User: The target is an HTH arsR-type domain-containing protein from Actinomycetes: MQVPLYQAKAEFFRMLGHPVRIRVLELLQHGPVPVRDLLDDIAIEPSSLSQQLAVLRRSGIVVSLREGSTVRYALAGGDVADLLRAARRILTELLAGQSELLAELRQADASAEGRVAGQASRPVEDRAAGPAGGPGAAAVVAGEPAPEAAARP

The starting design is a 91-residue minibinder: MSRKEKEELAAALLYKFLLLQRPGEPVQDEVDELFAILRRLKAEDGGGPNKEEMKKVRRKIAKLLKILDRLMKKADKVVDAKDAVIDELNQ

How does it sit on the target?

Model: Binder helix 1 makes most of the contacts, reaching from the target's N-terminal region to its Glu45 and Ser48. Helix 2 rests against target Arg58. All structures and outcomes here are computed, and none has been checked by experiment.

User: What does Q28S do in helix 1?

Model: Binder Gln28 only grazes target Ser48, Gln51 and Gln52, yet computed binding goes down sharply. The model cannot place this design reliably. Glutamine's reach may matter, though such light contacts hardly explain the loss.

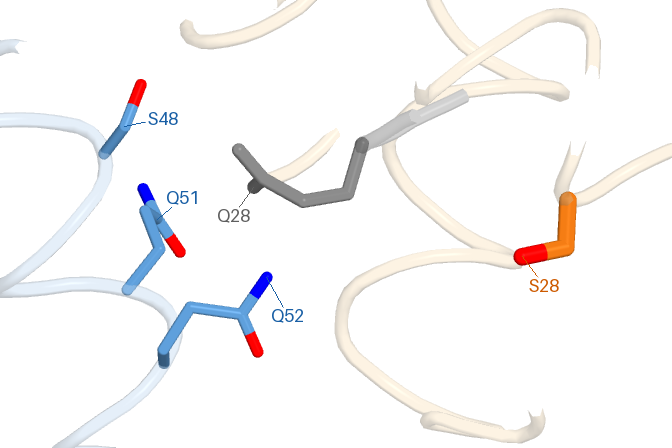
Q28S overlaid on the earlier pose, with the old side chain gray, the new one orange, and target Ser48, Gln51 and Gln52 blue. Here and below, any dashes link polar atoms that lie close in one sampled model; the text follows the consensus of the predictions, so the two can differ.

User: And R39N, further along that helix?

Model: Binder Arg39 forms a salt bridge with target Glu45. Predicted affinity is about the same. Asparagine scarcely reaches that glutamate, while the binder shifts and its Glu8 gains a hydrogen bond to target Gln2. The bridge seems dispensable.

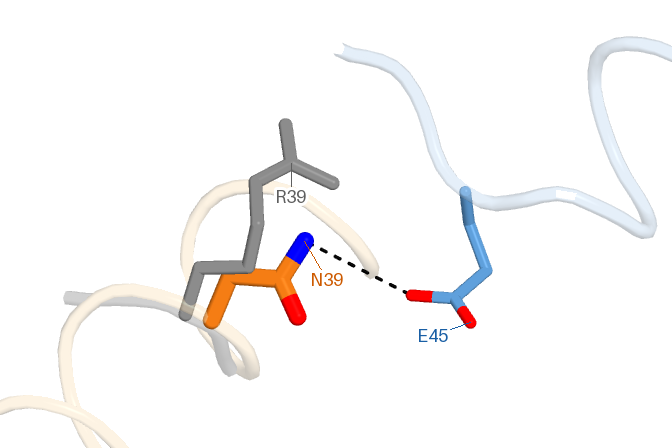
R39N near target Glu45, with the old binder overlaid on the new pose.

User: What about L18P?

Model: Binder Leu18, in helix 1, nestles against target Glu11, Phe12 and Met15. The edit is expected to hurt. No dependable bound arrangement emerges, plausibly because proline removes hydrophobic contact and disrupts the helix.

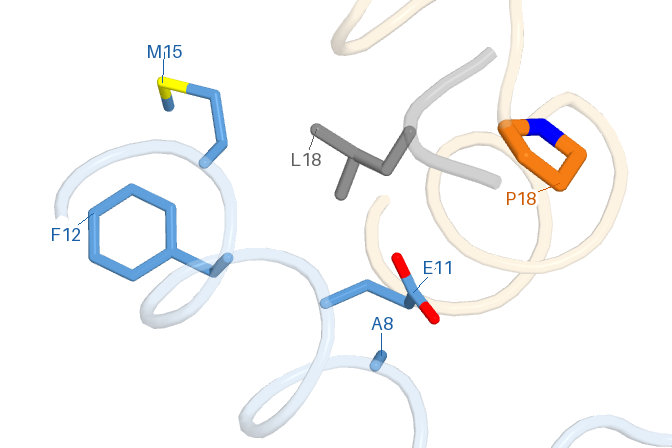
L18P beside target Ala8, Glu11, Phe12 and Met15.

User: How does M72N fare in helix 2?

Model: Binder Met72 lies against target Arg58. With asparagine, computed binding goes up, making this design the incumbent, the best so far and the base for further edits. Asn72 hydrogen-bonds to target Gln51, suggesting that a small amide suits this polar surface.

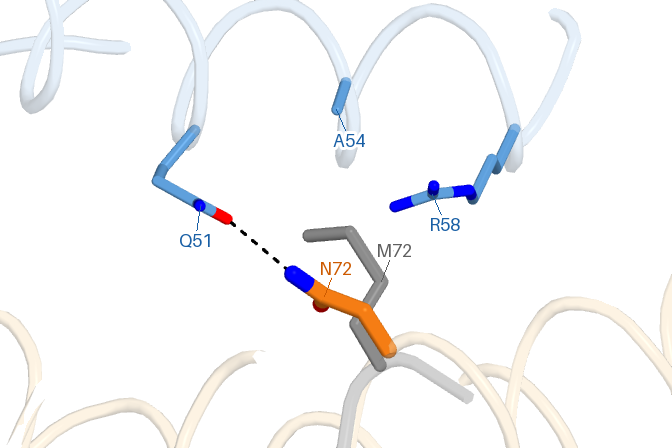
M72N with target Gln51, Ala54 and Arg58.

User: What happens with F35R?

Model: Binder Phe35, in helix 1, leans on target Glu45. Predicted affinity is lower than the incumbent's. Arginine keeps that contact and adds a hydrogen bond to target Ser47, so the contacts alone don't explain the decline.

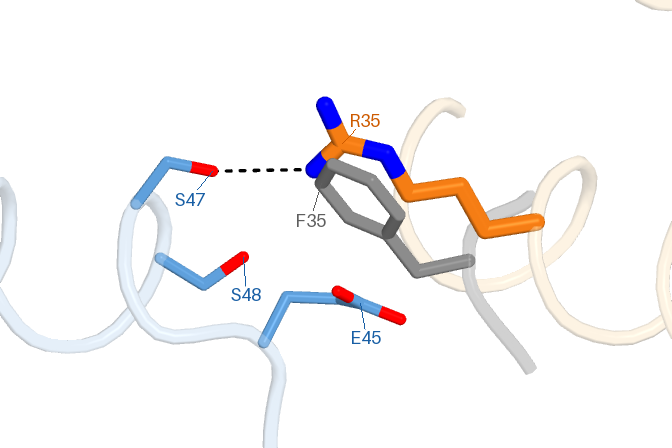
F35R beside target Glu45, Ser47 and Ser48.

User: And L65K?

Model: Binder Leu65, in helix 2, has no consistent contact with the target. This design is more likely to bind, by the model, and becomes the incumbent. Lys65 hydrogen-bonds to target Ser47, probably thanks to its long reach and polar tip. Binder Asn72 also gains packing and a hydrogen bond with target Arg58.

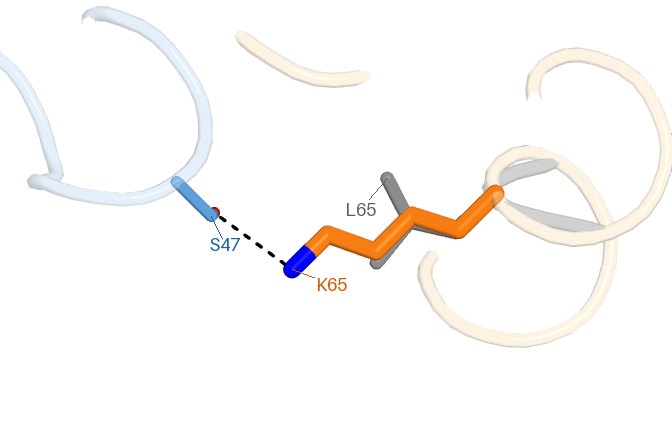
L65K near target Ser47, with the old binder overlaid on the new pose.

User: What does R39K do?

Model: Binder Arg39 still pairs with target Glu45. Computed binding is essentially unchanged, so the incumbent stays. Lysine keeps the charge but makes no lasting contact, again suggesting that this bridge adds little.

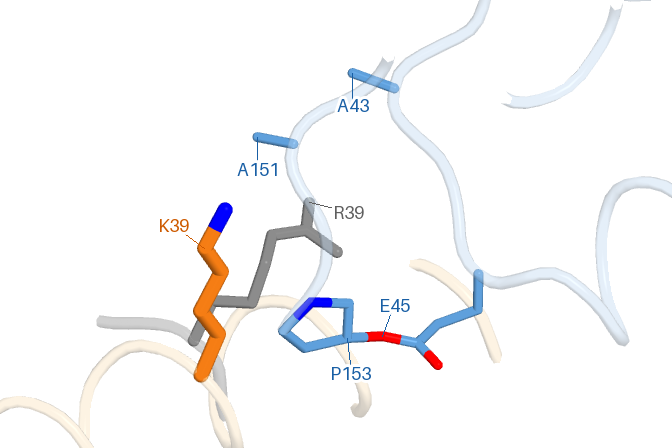
R39K with target Ala43 and Glu45.

User: How about E8Q?

Model: Binder Glu8, early in helix 1, has no regular target partner in the incumbent. Predicted affinity holds level, and the edit is not kept. Glutamine just brushes target Met1 and Gln2, so the position appears peripheral.

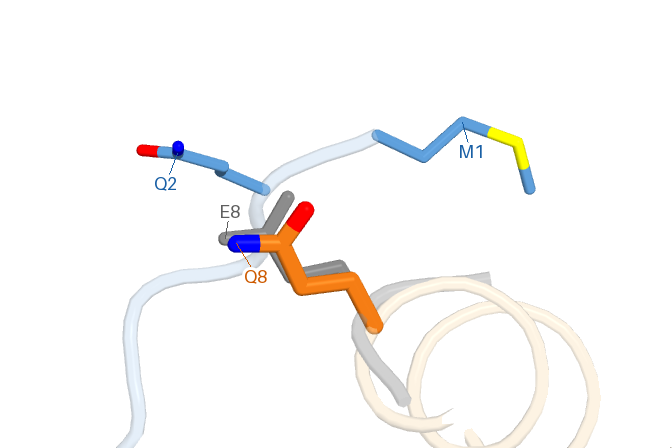
E8Q near target Met1 and Gln2.

User: And R22M?

Model: Binder Arg22, in helix 1, makes a salt bridge to target Glu11 and presses against the like-charged target Arg14. The edit is expected to make little difference, and the incumbent stands. Methionine only skims both residues, so losing an attraction and a repulsion together may cancel out.

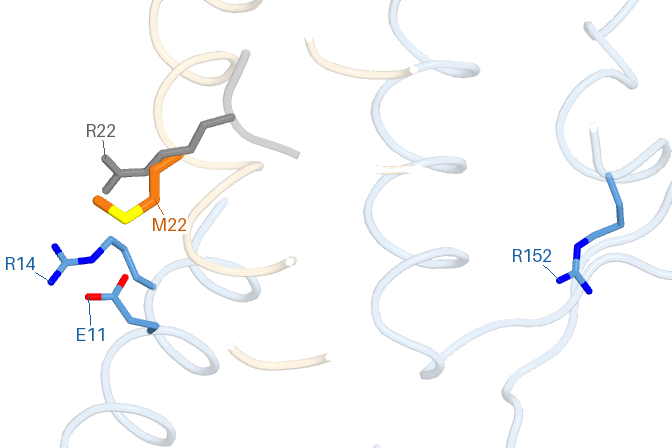
R22M beside target Glu11 and Arg14.

User: What comes of L18D?

Model: Binder Leu18 sits against target Glu11, Phe12 and Met15. Predicted affinity is far lower with aspartate. Only the glutamate contact survives, and the likely cost is lost hydrophobic packing plus a negative charge placed beside another.

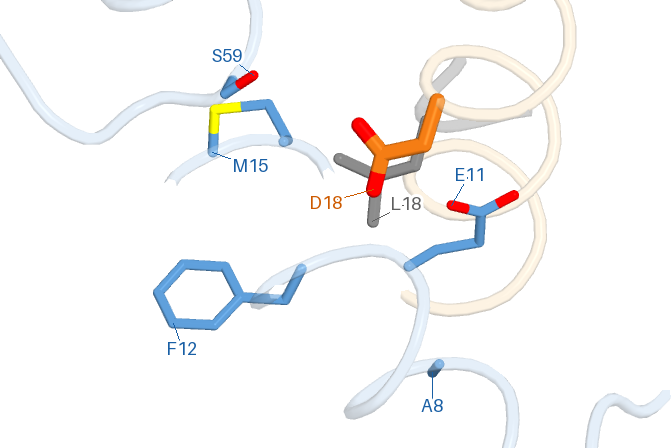
L18D among target Ala8, Glu11, Phe12, Met15 and Ser59.

User: What about D76R in helix 2?

Model: Binder Asp76 forms a salt bridge with target Arg58. Computed binding goes down. The new arginine still touches that residue, but presumably repels it. Binder Asn72 also loses its hold there, and binder Tyr15 loses its hydrogen bond to target Gln7.

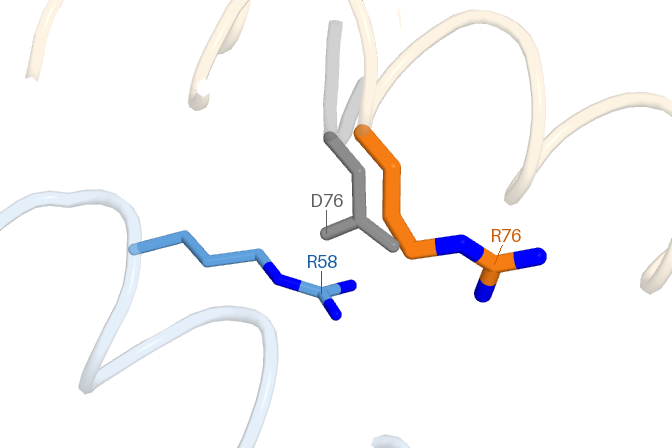
D76R next to target Arg58.

User: How does Y15I fare?

Model: Binder Tyr15, in helix 1, covers target Val3, Gln7, Ala8 and Glu11 and hydrogen-bonds to the glutamine. By the model, this design is less likely to bind. Isoleucine retains only target Val3 and Ala8, apparently too small to span the ring's footprint.

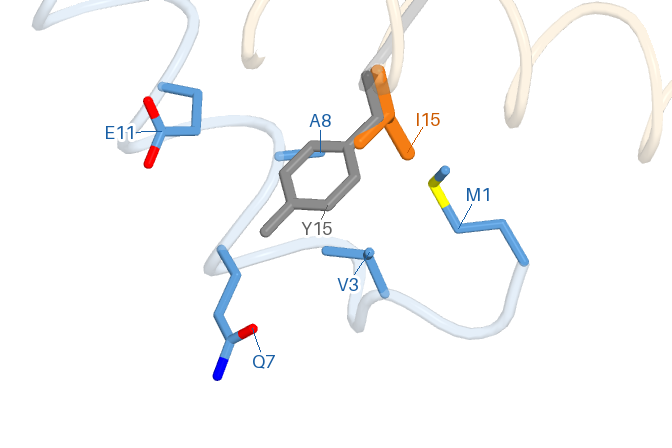
Y15I with target Val3, Gln7, Ala8 and Glu11.

User: And N72D?

Model: Binder Asn72 hydrogen-bonds to target Gln51 and Arg58 and rests on the latter. The edit is expected to hurt. Aspartate keeps the glutamine bond and the packing, and now forms a salt bridge with the arginine. These contacts leave the loss unexplained, though a second acid near binder Asp76 may be costly.

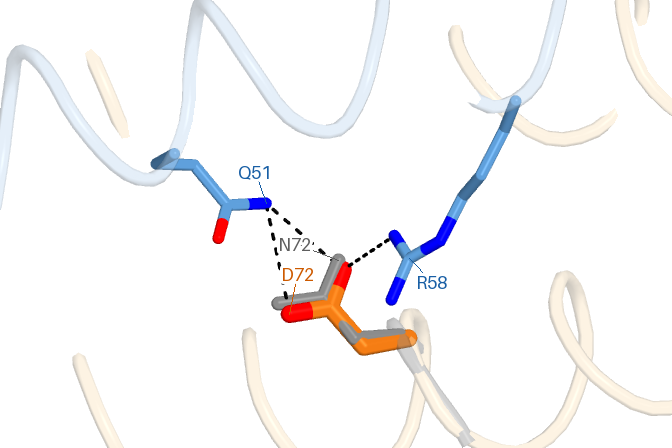
N72D beside target Gln51 and Arg58.

User: What does L18G do?

Model: It removes the binder side chain that meets target Glu11, Phe12 and Met15. Computed binding goes down. Glycine hardly reaches target Glu11, binder Leu19 loses its packing there, and binder Tyr15 loses its bond to target Gln7. As with proline and aspartate, leucine's hydrophobic bulk seems to be missed.

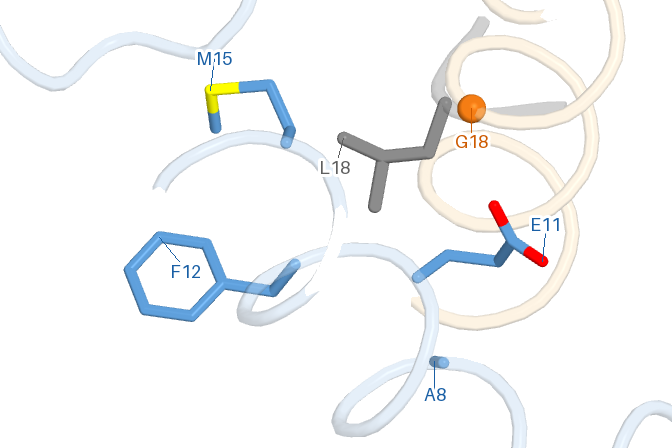
L18G with target Ala8, Glu11, Phe12 and Met15.

User: What about V79Q?

Model: Binder Val79, in helix 2, rests on target Arg58. The design is much less likely to bind, by the model. Glutamine keeps that contact, while binder Tyr15 loses its bond to target Gln7. A longer, polar side chain may fit poorly, but the contacts don't account for so large a drop.

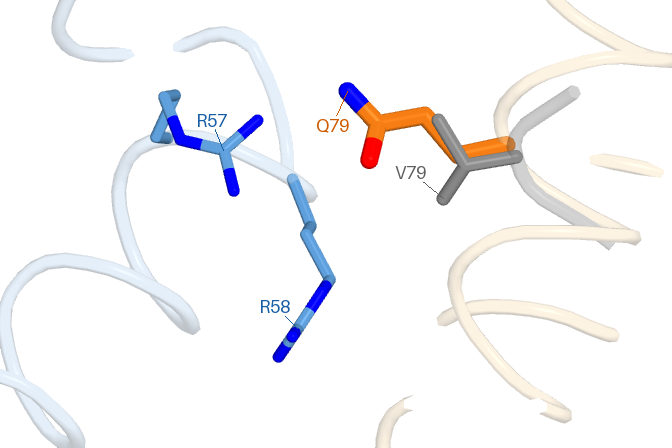
V79Q near target Arg57 and Arg58.

User: And V79L?

Model: This replaces the same binder valine against target Arg58. Predicted affinity is lower. Leucine maintains the contact, but the binder shifts and its Leu18 comes away from target Met15. Both replacements suggest that this spot prefers a compact side chain.

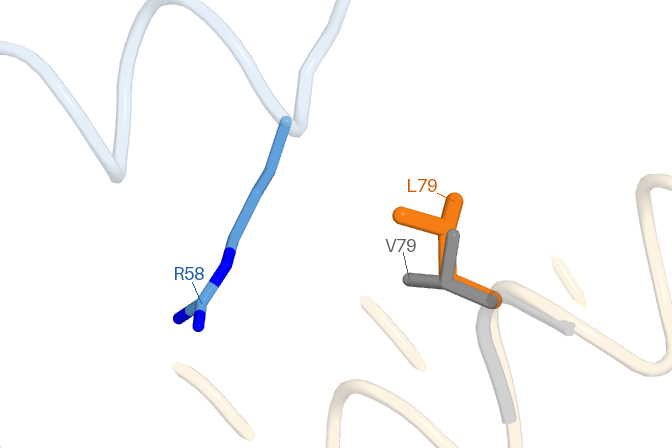
V79L near target Arg58, with the old binder overlaid on the new pose.

User: What happens with F17I?

Model: Binder Phe17, in helix 1, lies against target Arg58 and Ser59. Computed binding goes up markedly, giving a new incumbent. Isoleucine keeps the arginine contact, and binder Gln21 now rests on that arginine and hydrogen-bonds to both target residues. Removing the ring probably makes room for it, outweighing the loss of binder Tyr15's bond to target Gln7.

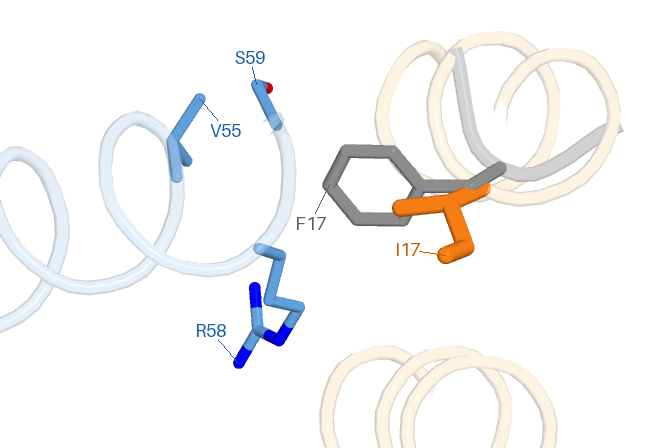
F17I with target Val55, Arg58 and Ser59.

User: How about F35K?

Model: Binder Phe35 still leans on target Glu45. The edit is expected to hurt. Lysine keeps that contact and hydrogen-bonds to target Ser47, and binder Leu68 meets target Gln51. However, binder Gln28 and Lys65 lose their bonds to target Ser48 and Ser47, respectively. Given the arginine result, an aromatic ring may fit here better than a flexible cation.

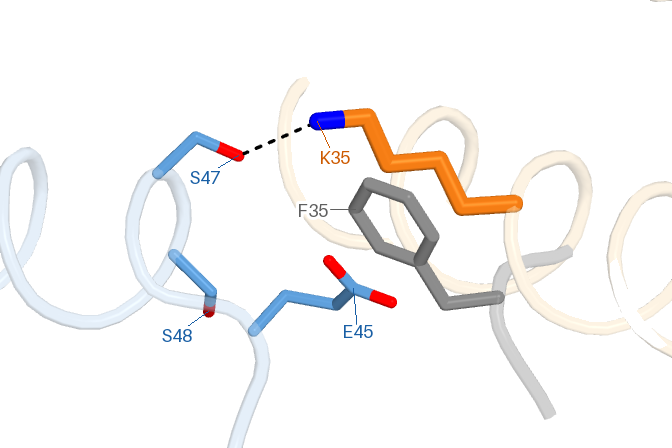
F35K beside target Glu45, Ser47 and Ser48.

User: Which design comes out best overall?

Model: The one carrying F17I/L65K/M72N, whose predicted affinity is far higher than the starting design's: MSRKEKEELAAALLYKILLLQRPGEPVQDEVDELFAILRRLKAEDGGGPNKEEMKKVRRKIAKLKKILDRLNKKADKVVDAKDAVIDELNQ

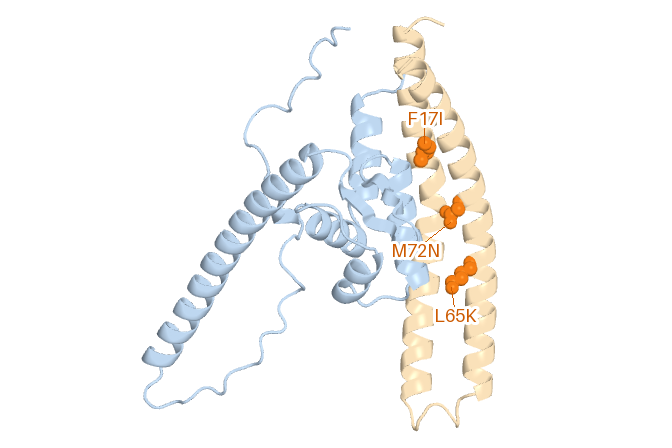
The whole final complex, with the target pale blue, the binder pale orange and the F17I/L65K/M72N side chains as orange spheres.

User: So what does this target want from a binder?

Model: The predictions favor hydrophobic cover for the target's N-terminal region, with binder Leu18 against target Phe12 and Met15 and the broad ring of binder Tyr15 alongside.

They also favor surrounding target Arg58. On the binder, that means compact nonpolar Ile17 and Val79, neutral amides at Gln21 and Asn72, and a negative charge at Asp76. Around target Ser47 and Ser48, they prefer the long polar side chains of binder Lys65 and Gln28, with binder Phe35 against target Glu45.

Binder positions 8, 22 and 39 tolerate the edits tried. By the model, the things to avoid are proline, glycine or aspartate at 18, shorter side chains at 15 or 28, longer ones at 79, positive charge at 35 or 76, and an acid at 72. An added hydrogen bond or salt bridge does not by itself ensure higher predicted affinity.